# Recognition of 6-carboxy-5,6,7,8-tetrahydropterin synthase by a minibinder

The target was 6-carboxy-5,6,7,8-tetrahydropterin synthase from Alphaproteobacteria, and the binder was a miniprotein of 69 residues.

Target sequence: MVETFKEFTFEAAHQLPPFSGLHGHSFRVSVHLVGAPDPVFGWPANLYEVEKRIEIVRKTLDHTYLNDIEGLSVPSIENIARWIWEQMEDHFPQLDRVAVARGADGQAEGTVYRGRLVN

Starting binder sequence: GRTYTVRAKKPKRKRYVIPRRVNGETVWVLVDDDNNVLGVFNDHGELSGVTATVEDDDDDDTVTLTITV

Predicted structure:
Amino acid sequence: MVETFKEFTFEAAHQLPPFSGLHGHSFRVSVHLVGAPDPVFGWPANLYEVEKRIEIVRKTLDHTYLNDIEGLSVPSIENIARWIWEQMEDHFPQLDRVAVARGADGQAEGTVYRGRLVN
Amino acid sequence: GRTYTVRAKKPKRKRYVIPRRVNGETVWVLVDDDNNVLGVFNDHGELSGVTATVEDDDDDDTVTLTITV
């Protein structure tokens, strides 16, 4: 098995009343894929197709007020990670997890969403 | 006070944000599709003593944000 990740960032604002008002972050996202290595390229999935899908997701989120996005009316970093997972999962069965973080080095906060477990 | 300007693409959205570096921190400005400023904030919350305006540029695909501290 091989694991490969791709990262992207986006700038957005959100609020979580009554706990937080309007504020913004540069969000950092890491998308991890796990699978058998391709016999020629060694990758777990076609990384050019992964990049194309990531760019669609990034453009949907970047420079937005996240509360306006369908499915993100409560845009905690955990719900953002789940939303990104949902935008990716049907395209790549190799999708292992989505990580989302915000904040400066040493003060960063993040989450990892792995989807639902199925027996 | 001091003023800071940035040109930004105007997306086809009801509301969007424009980030701009001001005095070593990022300031976000929430704008609607009529160029009303709905909020000016950092990564902790809304800022006081900071105002912003947004105007369409000659090119109708972009706007100019002006922040006054």
């Amino acid at each position: 098995m091989v694991e490969t990740f791709k990262e992207f960032t986006f700038e957005a604002a959100h609020q979580l009343p009554p706990f937080s008002g309007l504020h913004g972050h540069s969000f950092r996202v890491s998308v991890h894929l796990v699978g058998a290595p391709d016999p020629v390229f060694g990758w777990p999935a076609n990384l050019y197709e992964v990049e194309k899908r990531i760019e669609i997701v990034r453009k949907t989120l970047d420079h937005t007020y996240l509360n306006d996005i369908e499915g993100l009316s409560v845009p905690s970093i955990e719900n953002i990670a789940r939303w990104i997972w949902e935008q990716m999962e049907d395209h790549f069965p190799q999708l292992d997890r989505v990580a989302v973080a915000r904040g400066a080095d040493g003060q960063a906060e993040g989450t990892v969403y792995r989807g639902r477990l199925v027996n | 006070g001091r003023t800071y300007t940035v040109r930004a693409k105007k997306p086809k959205r009801k509301r969007y944000v424009i980030p701009r570096r001001v005095n070593g921190e990022t300031v976000w400005v929430l704008v609607d599709d009529d160029n009303n400023v709905l909020g000016v904030f950092n990564d902790h919350g809304e800022l006081s003593g900071v105002t912003a305006t947004v105007e369409d540029d000659d090119d109708d695909d972009t706007v100019t944000l002006t922040i006054t501290v």

The site on the target combined strand segments (Glu11 to Ala13 and His23 to Ser26), loop residues (Leu22 and His63 to Tyr65) and helical residues (Lys59, Thr60 and Asp68). It offered backbone groups for hydrogen bonding, nonpolar surface for packing and acidic side chains. All structures and binding effects described here were computed, and none was measured.

Each variant was made from, and compared with, the best design up to that point, called the working design. All mutations were in the binder.

## 1. p.Val17Lys + p.Asp43Leu

Our calculations indicated that p.Val17Lys + p.Asp43Leu strongly disfavored complex formation. Val17, on the binder's second strand, had rested against target Ala12, Ala13, His63 and Thr64, with a main-chain hydrogen bond to His63. Binder loop residue Asp43 had only grazed the target. The variant could not be placed reliably on the site. Forcing a charge into the valine's close-fitting position was a plausible cause, although neither mutation was tested alone.

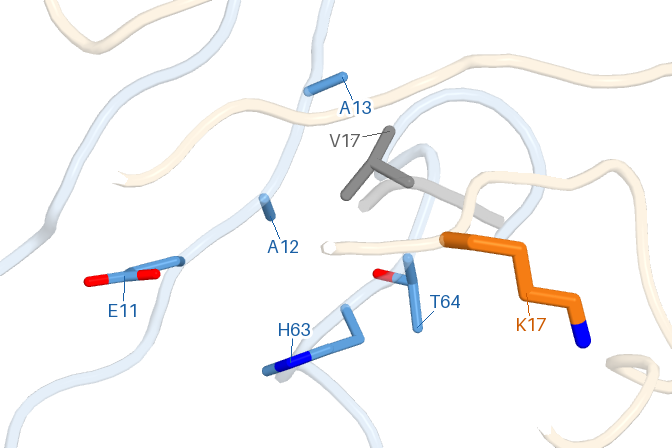
Close-up of p.Val17Lys, with the old side chain in gray, the new one in orange and target Glu11, Ala12, Ala13, His63 and Thr64 in blue. Dashes in these pictures mark polar contacts in a single prediction; the text counts only contacts that most of the models share.

## 2. p.Tyr16Thr + p.Phe41Trp

With p.Tyr16Thr + p.Phe41Trp in place, the binder was predicted to fall far short of the working design. Phe41, on the binder's fourth strand, had lain against target Ala13, Leu22, His23 and Gly24, whereas binder Tyr16 had scarcely reached target His63. No dependable model of the complex emerged. The larger indole may not have fitted, but the threonine could also have contributed.

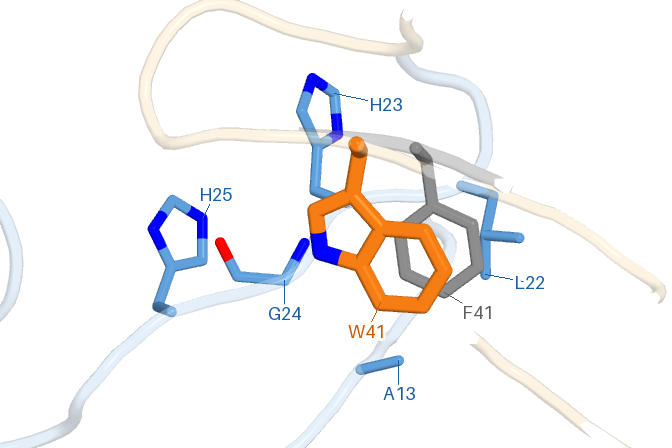
The p.Phe41Trp mutation beside target Ala13 and Leu22 to His25.

## 3. p.Val17Leu + p.Asn42Ile

With p.Val17Leu + p.Asn42Ile, modelled binding was weaker than for the working design. Binder Leu17 kept the main-chain bond to target His63 but lost packing against Ala13 and Thr64. On the binder's fourth strand, Ile42 lost the main-chain bond that asparagine had made to target Gly24.

Binder Trp28 also shifted from target Gly24 and His25 toward Glu11 and His63, and binder Asp43 gained a bond to the backbone of target Ser26. The added hydrophobic bulk seemed to rearrange the interface without improving its fit.

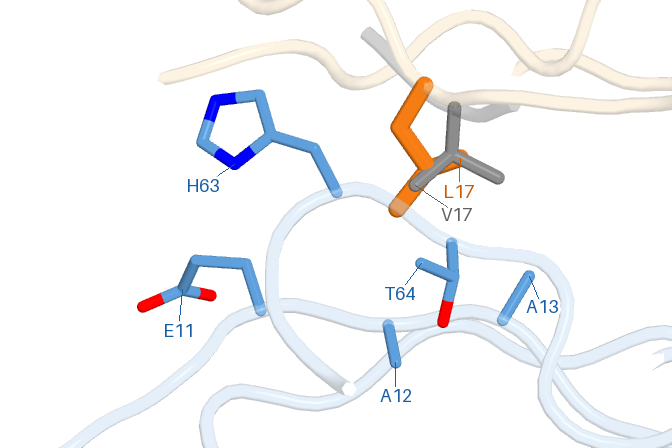
The p.Val17Leu mutation beside target Glu11 to Ala13, His63 and Thr64.

## 4. p.Asp43Gln

Predicted affinity following p.Asp43Gln was essentially unchanged. Like the aspartate, the glutamine only brushed target His23, Gly24 and His25, which suggested that the charge at this loop position mattered little. The mutation was not retained.

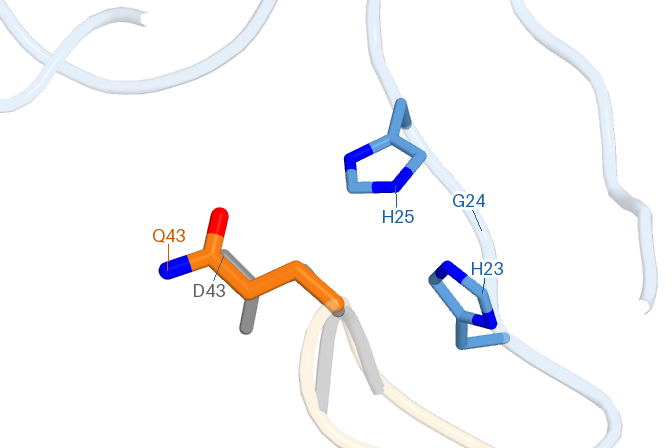
The p.Asp43Gln mutation near target His23, Gly24 and His25.

## 5. p.Arg15Gln

The calculations indicated that p.Arg15Gln greatly disfavored association. Arg15, on the binder's second strand, had leaned on target Tyr65 and formed a salt bridge with target Asp68. The shorter, neutral glutamine hardly reached either. Arginine probably suited this patch because it could lie along an aromatic ring while presenting a positive charge to a carboxylate.

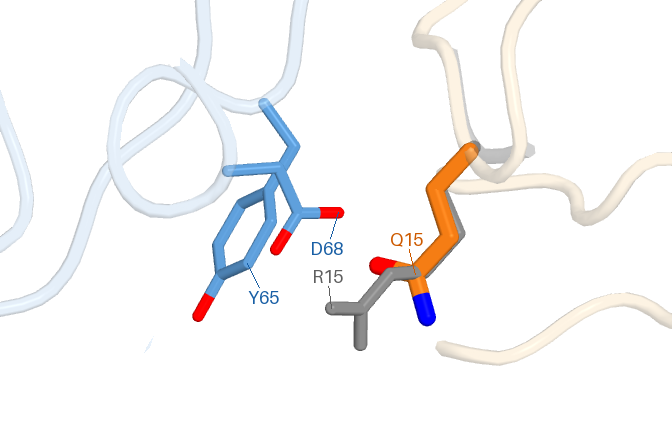
The p.Arg15Gln mutation with target Tyr65 and Asp68.

## 6. p.Trp28Tyr + p.Asp33Lys

With p.Trp28Tyr + p.Asp33Lys in place, the binder was predicted to outbind the working design. On the binder's third strand, Tyr28 preserved the tryptophan's packing against target Gly24 and His25. It added hydrogen bonds to target Glu11 and to the backbone of His25 and Ser26, consistent with a hydroxyl that can both donate and accept.

Binder loop position 33 made no lasting target contact before or after. Tyrosine was therefore the likelier source of the gain, though its effect was not isolated. Both mutations entered the working design.

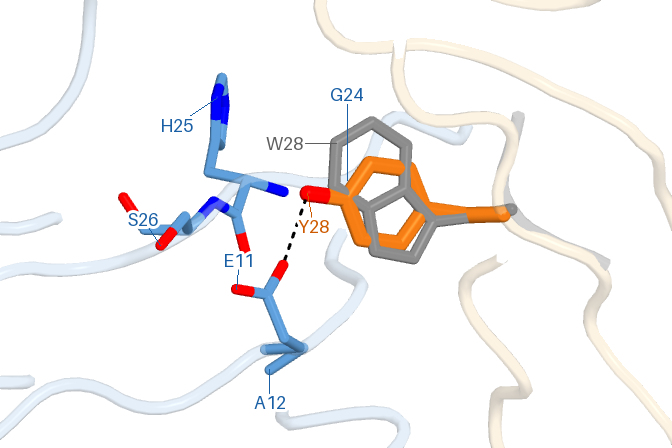
The p.Trp28Tyr mutation among target Glu11, Ala12 and Gly24 to Ser26.

## 7. p.Asn42Arg

With p.Asn42Arg, computed binding was much weaker than for the new working design. The main-chain bond to target Gly24 disappeared. Binder Tyr28 also lost its hydrogen bonds to target Glu11 and His25, and now merely rested against the glutamate. The long, charged side chain apparently disturbed the interface beyond its own position.

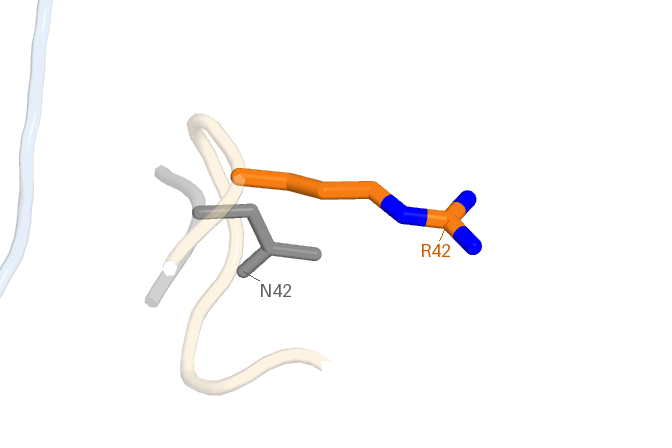
The p.Asn42Arg mutation, with no target residue near enough to be drawn.

## 8. p.Tyr16Arg + p.Phe41Ala

Predicted affinity following p.Tyr16Arg + p.Phe41Ala turned out lower. Binder position 16 remained peripheral, while Ala41 still met target Leu22 and His23 but no longer reached Ala13 or Gly24. New hydrogen bonds joined binder Asp43 to target Gly24 and His25, and binder Glu46 to target Leu22. They did not offset the loss, which probably came from removing the phenyl ring.

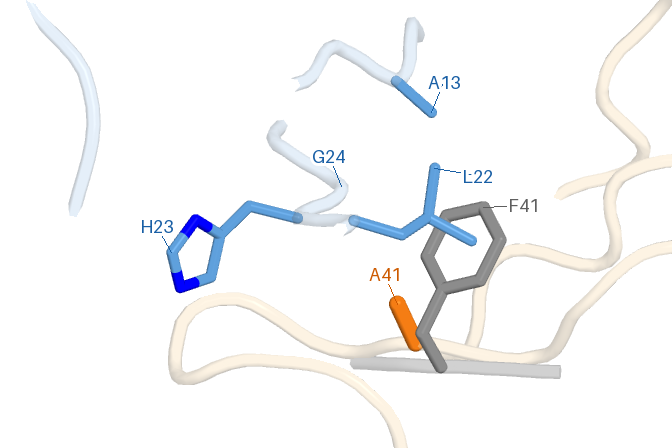
The p.Phe41Ala mutation beside target Ala13, Leu22, His23 and Gly24.

## 9. p.Asn42His

Our calculations indicated that p.Asn42His disfavored complex formation. The main-chain bond to target Gly24 survived, so the contacts did not explain the decline.

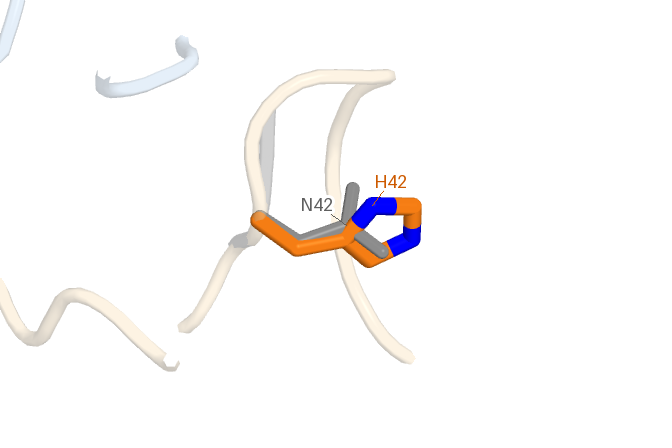
The p.Asn42His mutation, with no target residue within drawing range.

## 10. p.Asn42Asp

Carrying p.Asn42Asp, the binder was predicted roughly to match the working design. Aspartate kept the main-chain bond to target Gly24, and a salt bridge appeared between binder Lys14 and target Asp68. Its resemblance to asparagine in size and shape may have explained the tolerance. The working design kept Asn42.

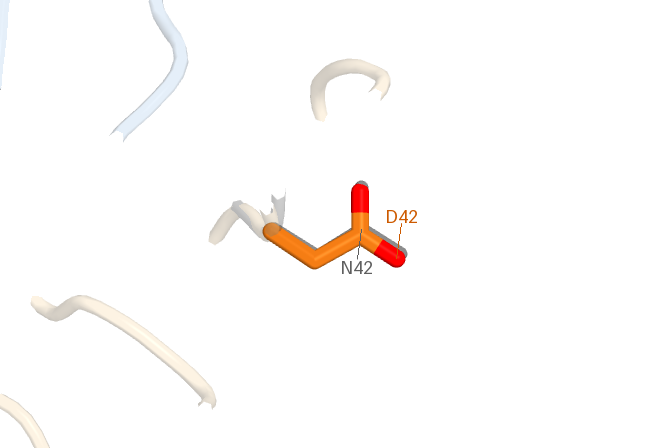
The p.Asn42Asp mutation, with no target residue close enough to appear.

## 11. p.Arg15His

With p.Arg15His in place, modelled binding was weaker than for the working design. Histidine touched target Tyr65 and Asp68, but a hydrogen bond to Asp68 replaced the salt bridge. A mostly neutral imidazole seemed only a partial substitute for the charged guanidinium.

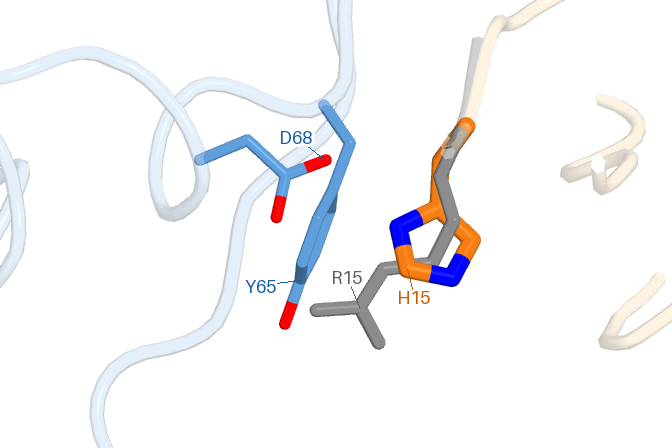
The p.Arg15His mutation with target Tyr65 and Asp68.

## 12. p.Arg15Met

Computed affinity following p.Arg15Met was far lower. Methionine maintained contact with target Tyr65 but offered no charge to Asp68, and binder Tyr28 lost its bond to the backbone of target His25. Covering the aromatic ring was apparently insufficient without engaging the nearby carboxylate.

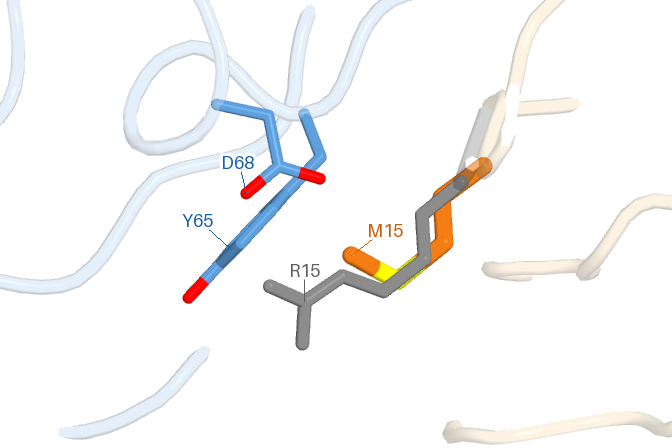
The p.Arg15Met mutation with target Tyr65 and Asp68.

## 13. p.Asn42Gln

The calculations indicated that p.Asn42Gln strongly disfavored complex formation. Glutamine added only a methylene group and preserved the main-chain bond to target Gly24. Nothing in the contacts accounted for so large a penalty from so conservative a change.

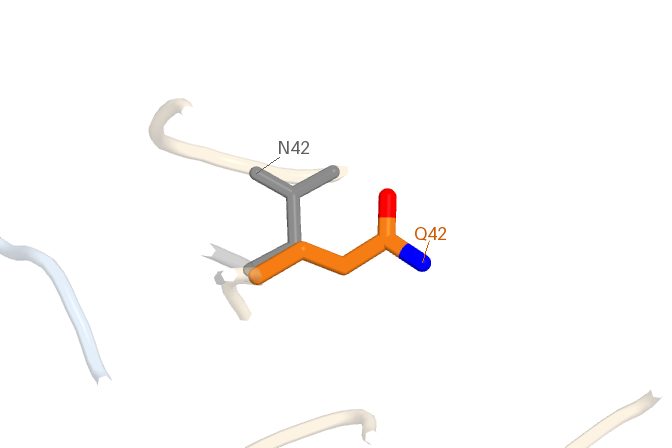
The p.Asn42Gln mutation, with no target residue near enough to be shown.

## 14. p.Arg15Lys + p.Tyr28Gln

With p.Arg15Lys + p.Tyr28Gln, the binder was predicted to underperform the working design by a wide margin. Binder Lys15 lay against target Tyr65 but, despite its charge, formed no salt bridge with Asp68. Binder Gln28 still packed against target Gly24 and His25 and hydrogen-bonded to Glu11, His25 and Ser26.

Elsewhere, binder Val17, Phe41 and Asn42 lost their respective interactions with target Thr64, Ala13 and Gly24. Preserving charge and hydrogen-bonding capacity had thus not preserved the overall fit, although the cost could not be divided between the mutations.

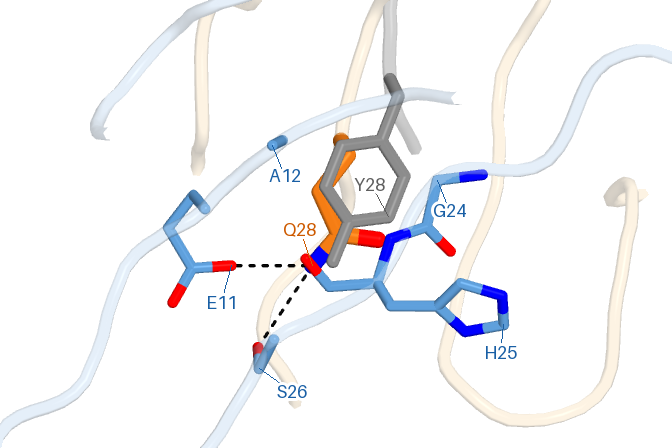
The p.Tyr28Gln mutation among target Glu11, Ala12 and Gly24 to Ser26.

## 15. p.Tyr28Asn

With p.Tyr28Asn in place, predicted binding was much weaker than for the working design. Asparagine made no persistent target contact, giving up both the packing and the hydrogen bonds of tyrosine. Binder Pro19 also parted from target Glu11, and binder Asn42 lost its bond to target Gly24. The small amide was probably too short to span the gap.

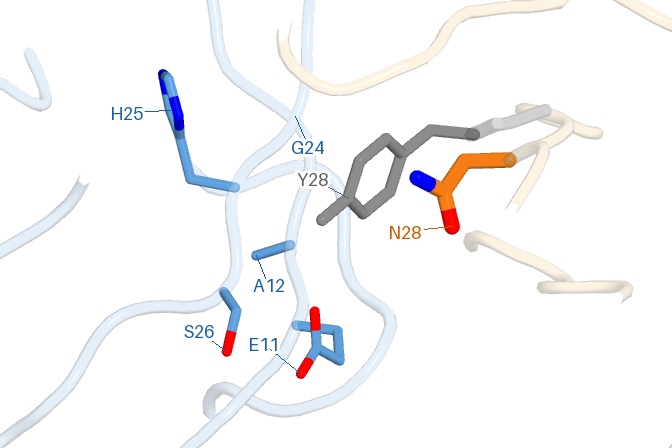
The p.Tyr28Asn mutation with target Glu11, Ala12 and Gly24 to Ser26.

## 16. p.Pro19Asp

Predicted affinity following p.Pro19Asp turned out higher. Pro19, on the binder's second strand, had rested against target Glu11 and His63. Aspartate formed a hydrogen bond to that histidine, although it brought a negative charge close to the glutamate. The new bond, perhaps helped by removing a proline from a strand, appeared to outweigh the repulsion. This variant became the working design.

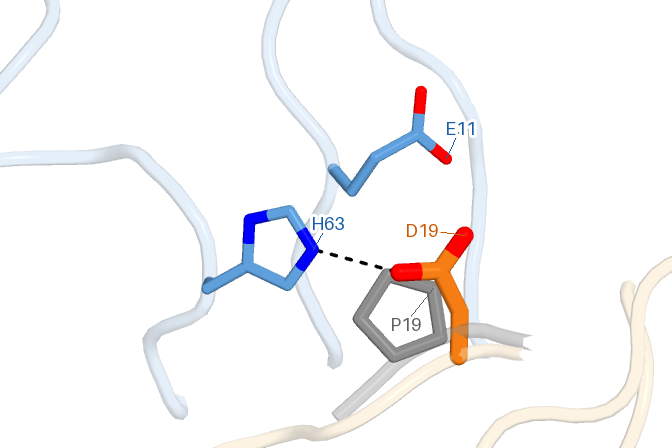
The p.Pro19Asp mutation with target Glu11 and His63.

## 17. p.Phe41Asn

Our calculations indicated that p.Phe41Asn disfavored association. Of the phenylalanine's partners on the target, asparagine retained Leu22 and lost Ala13, His23 and Gly24. New packing between binder Asp43 and target His25 did not compensate. A small polar group seemed poorly matched to the surface that the ring had covered.

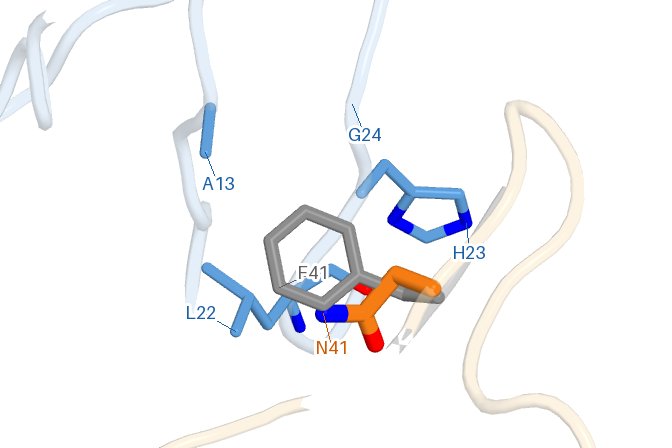
The p.Phe41Asn mutation beside target Ala13, Leu22, His23 and Gly24.

## 18. p.Lys12Arg + p.Asp60Pro

With p.Lys12Arg + p.Asp60Pro in place, the binder was predicted to perform about as well as the working design. Both positions lay in binder loops without sustained target contact before or after mutation, in keeping with the neutral result. Neither change was adopted.

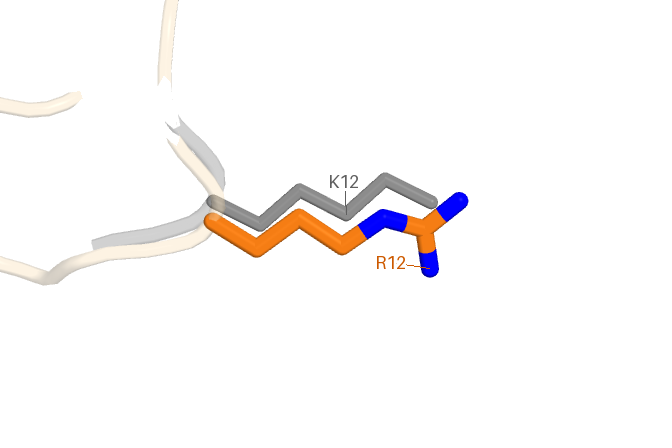
The p.Lys12Arg mutation, with no target residue close enough to be drawn.

## The resulting design

The best design overall carried p.Pro19Asp + p.Trp28Tyr + p.Asp33Lys. It was predicted to bind far better than the starting design, and its interface was modelled with confidence.

Final binder sequence: GRTYTVRAKKPKRKRYVIDRRVNGETVYVLVDKDNNVLGVFNDHGELSGVTATVEDDDDDDTVTLTITV

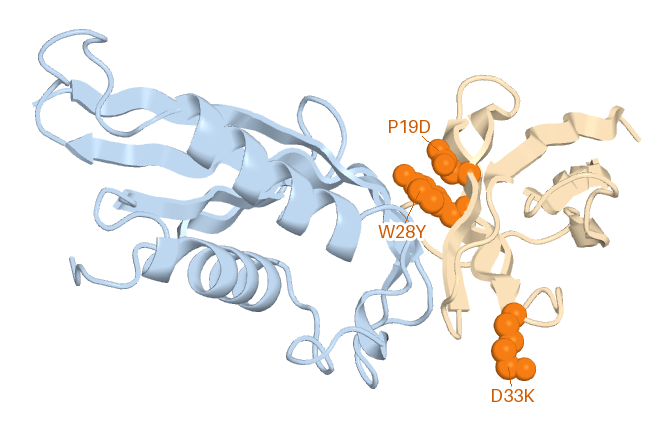
The whole final complex, with the target in pale blue, the binder in pale orange and the side chains that differ from the start as orange spheres.

## What the target asked of a binder

Along the binder's second strand, the predictions favored arginine at position 15 to engage both target Tyr65 and Asp68. They favored aspartate over proline at 19 as a hydrogen-bond partner for target His63. Compact valine at 17 combined close packing with a main-chain bond to the same histidine, although its alternatives were tested only in pairs of mutations.

Against the target segment from Leu22 to Ser26, the preferred binder residues were Tyr28, whose ring packed while its hydroxyl could bond to polar groups including target Glu11, and Phe41, which supplied a broad nonpolar face. Binder position 42, whose backbone paired with target Gly24, did best with asparagine or aspartate. Further contacts in the final model were never probed by mutation: binder Arg13 with target Thr60 and Thr64, binder Lys14 with target Asp68, and binder Leu30 with target Leu22 and Tyr65.

The predictions argued against neutral replacements at binder position 15, amides in place of the ring at 28, small side chains at 41, and glutamine, histidine or arginine at 42. With less certainty, because other mutations accompanied them, they also disfavored lysine at 15, lysine or leucine at 17, tryptophan at 41 and isoleucine at 42.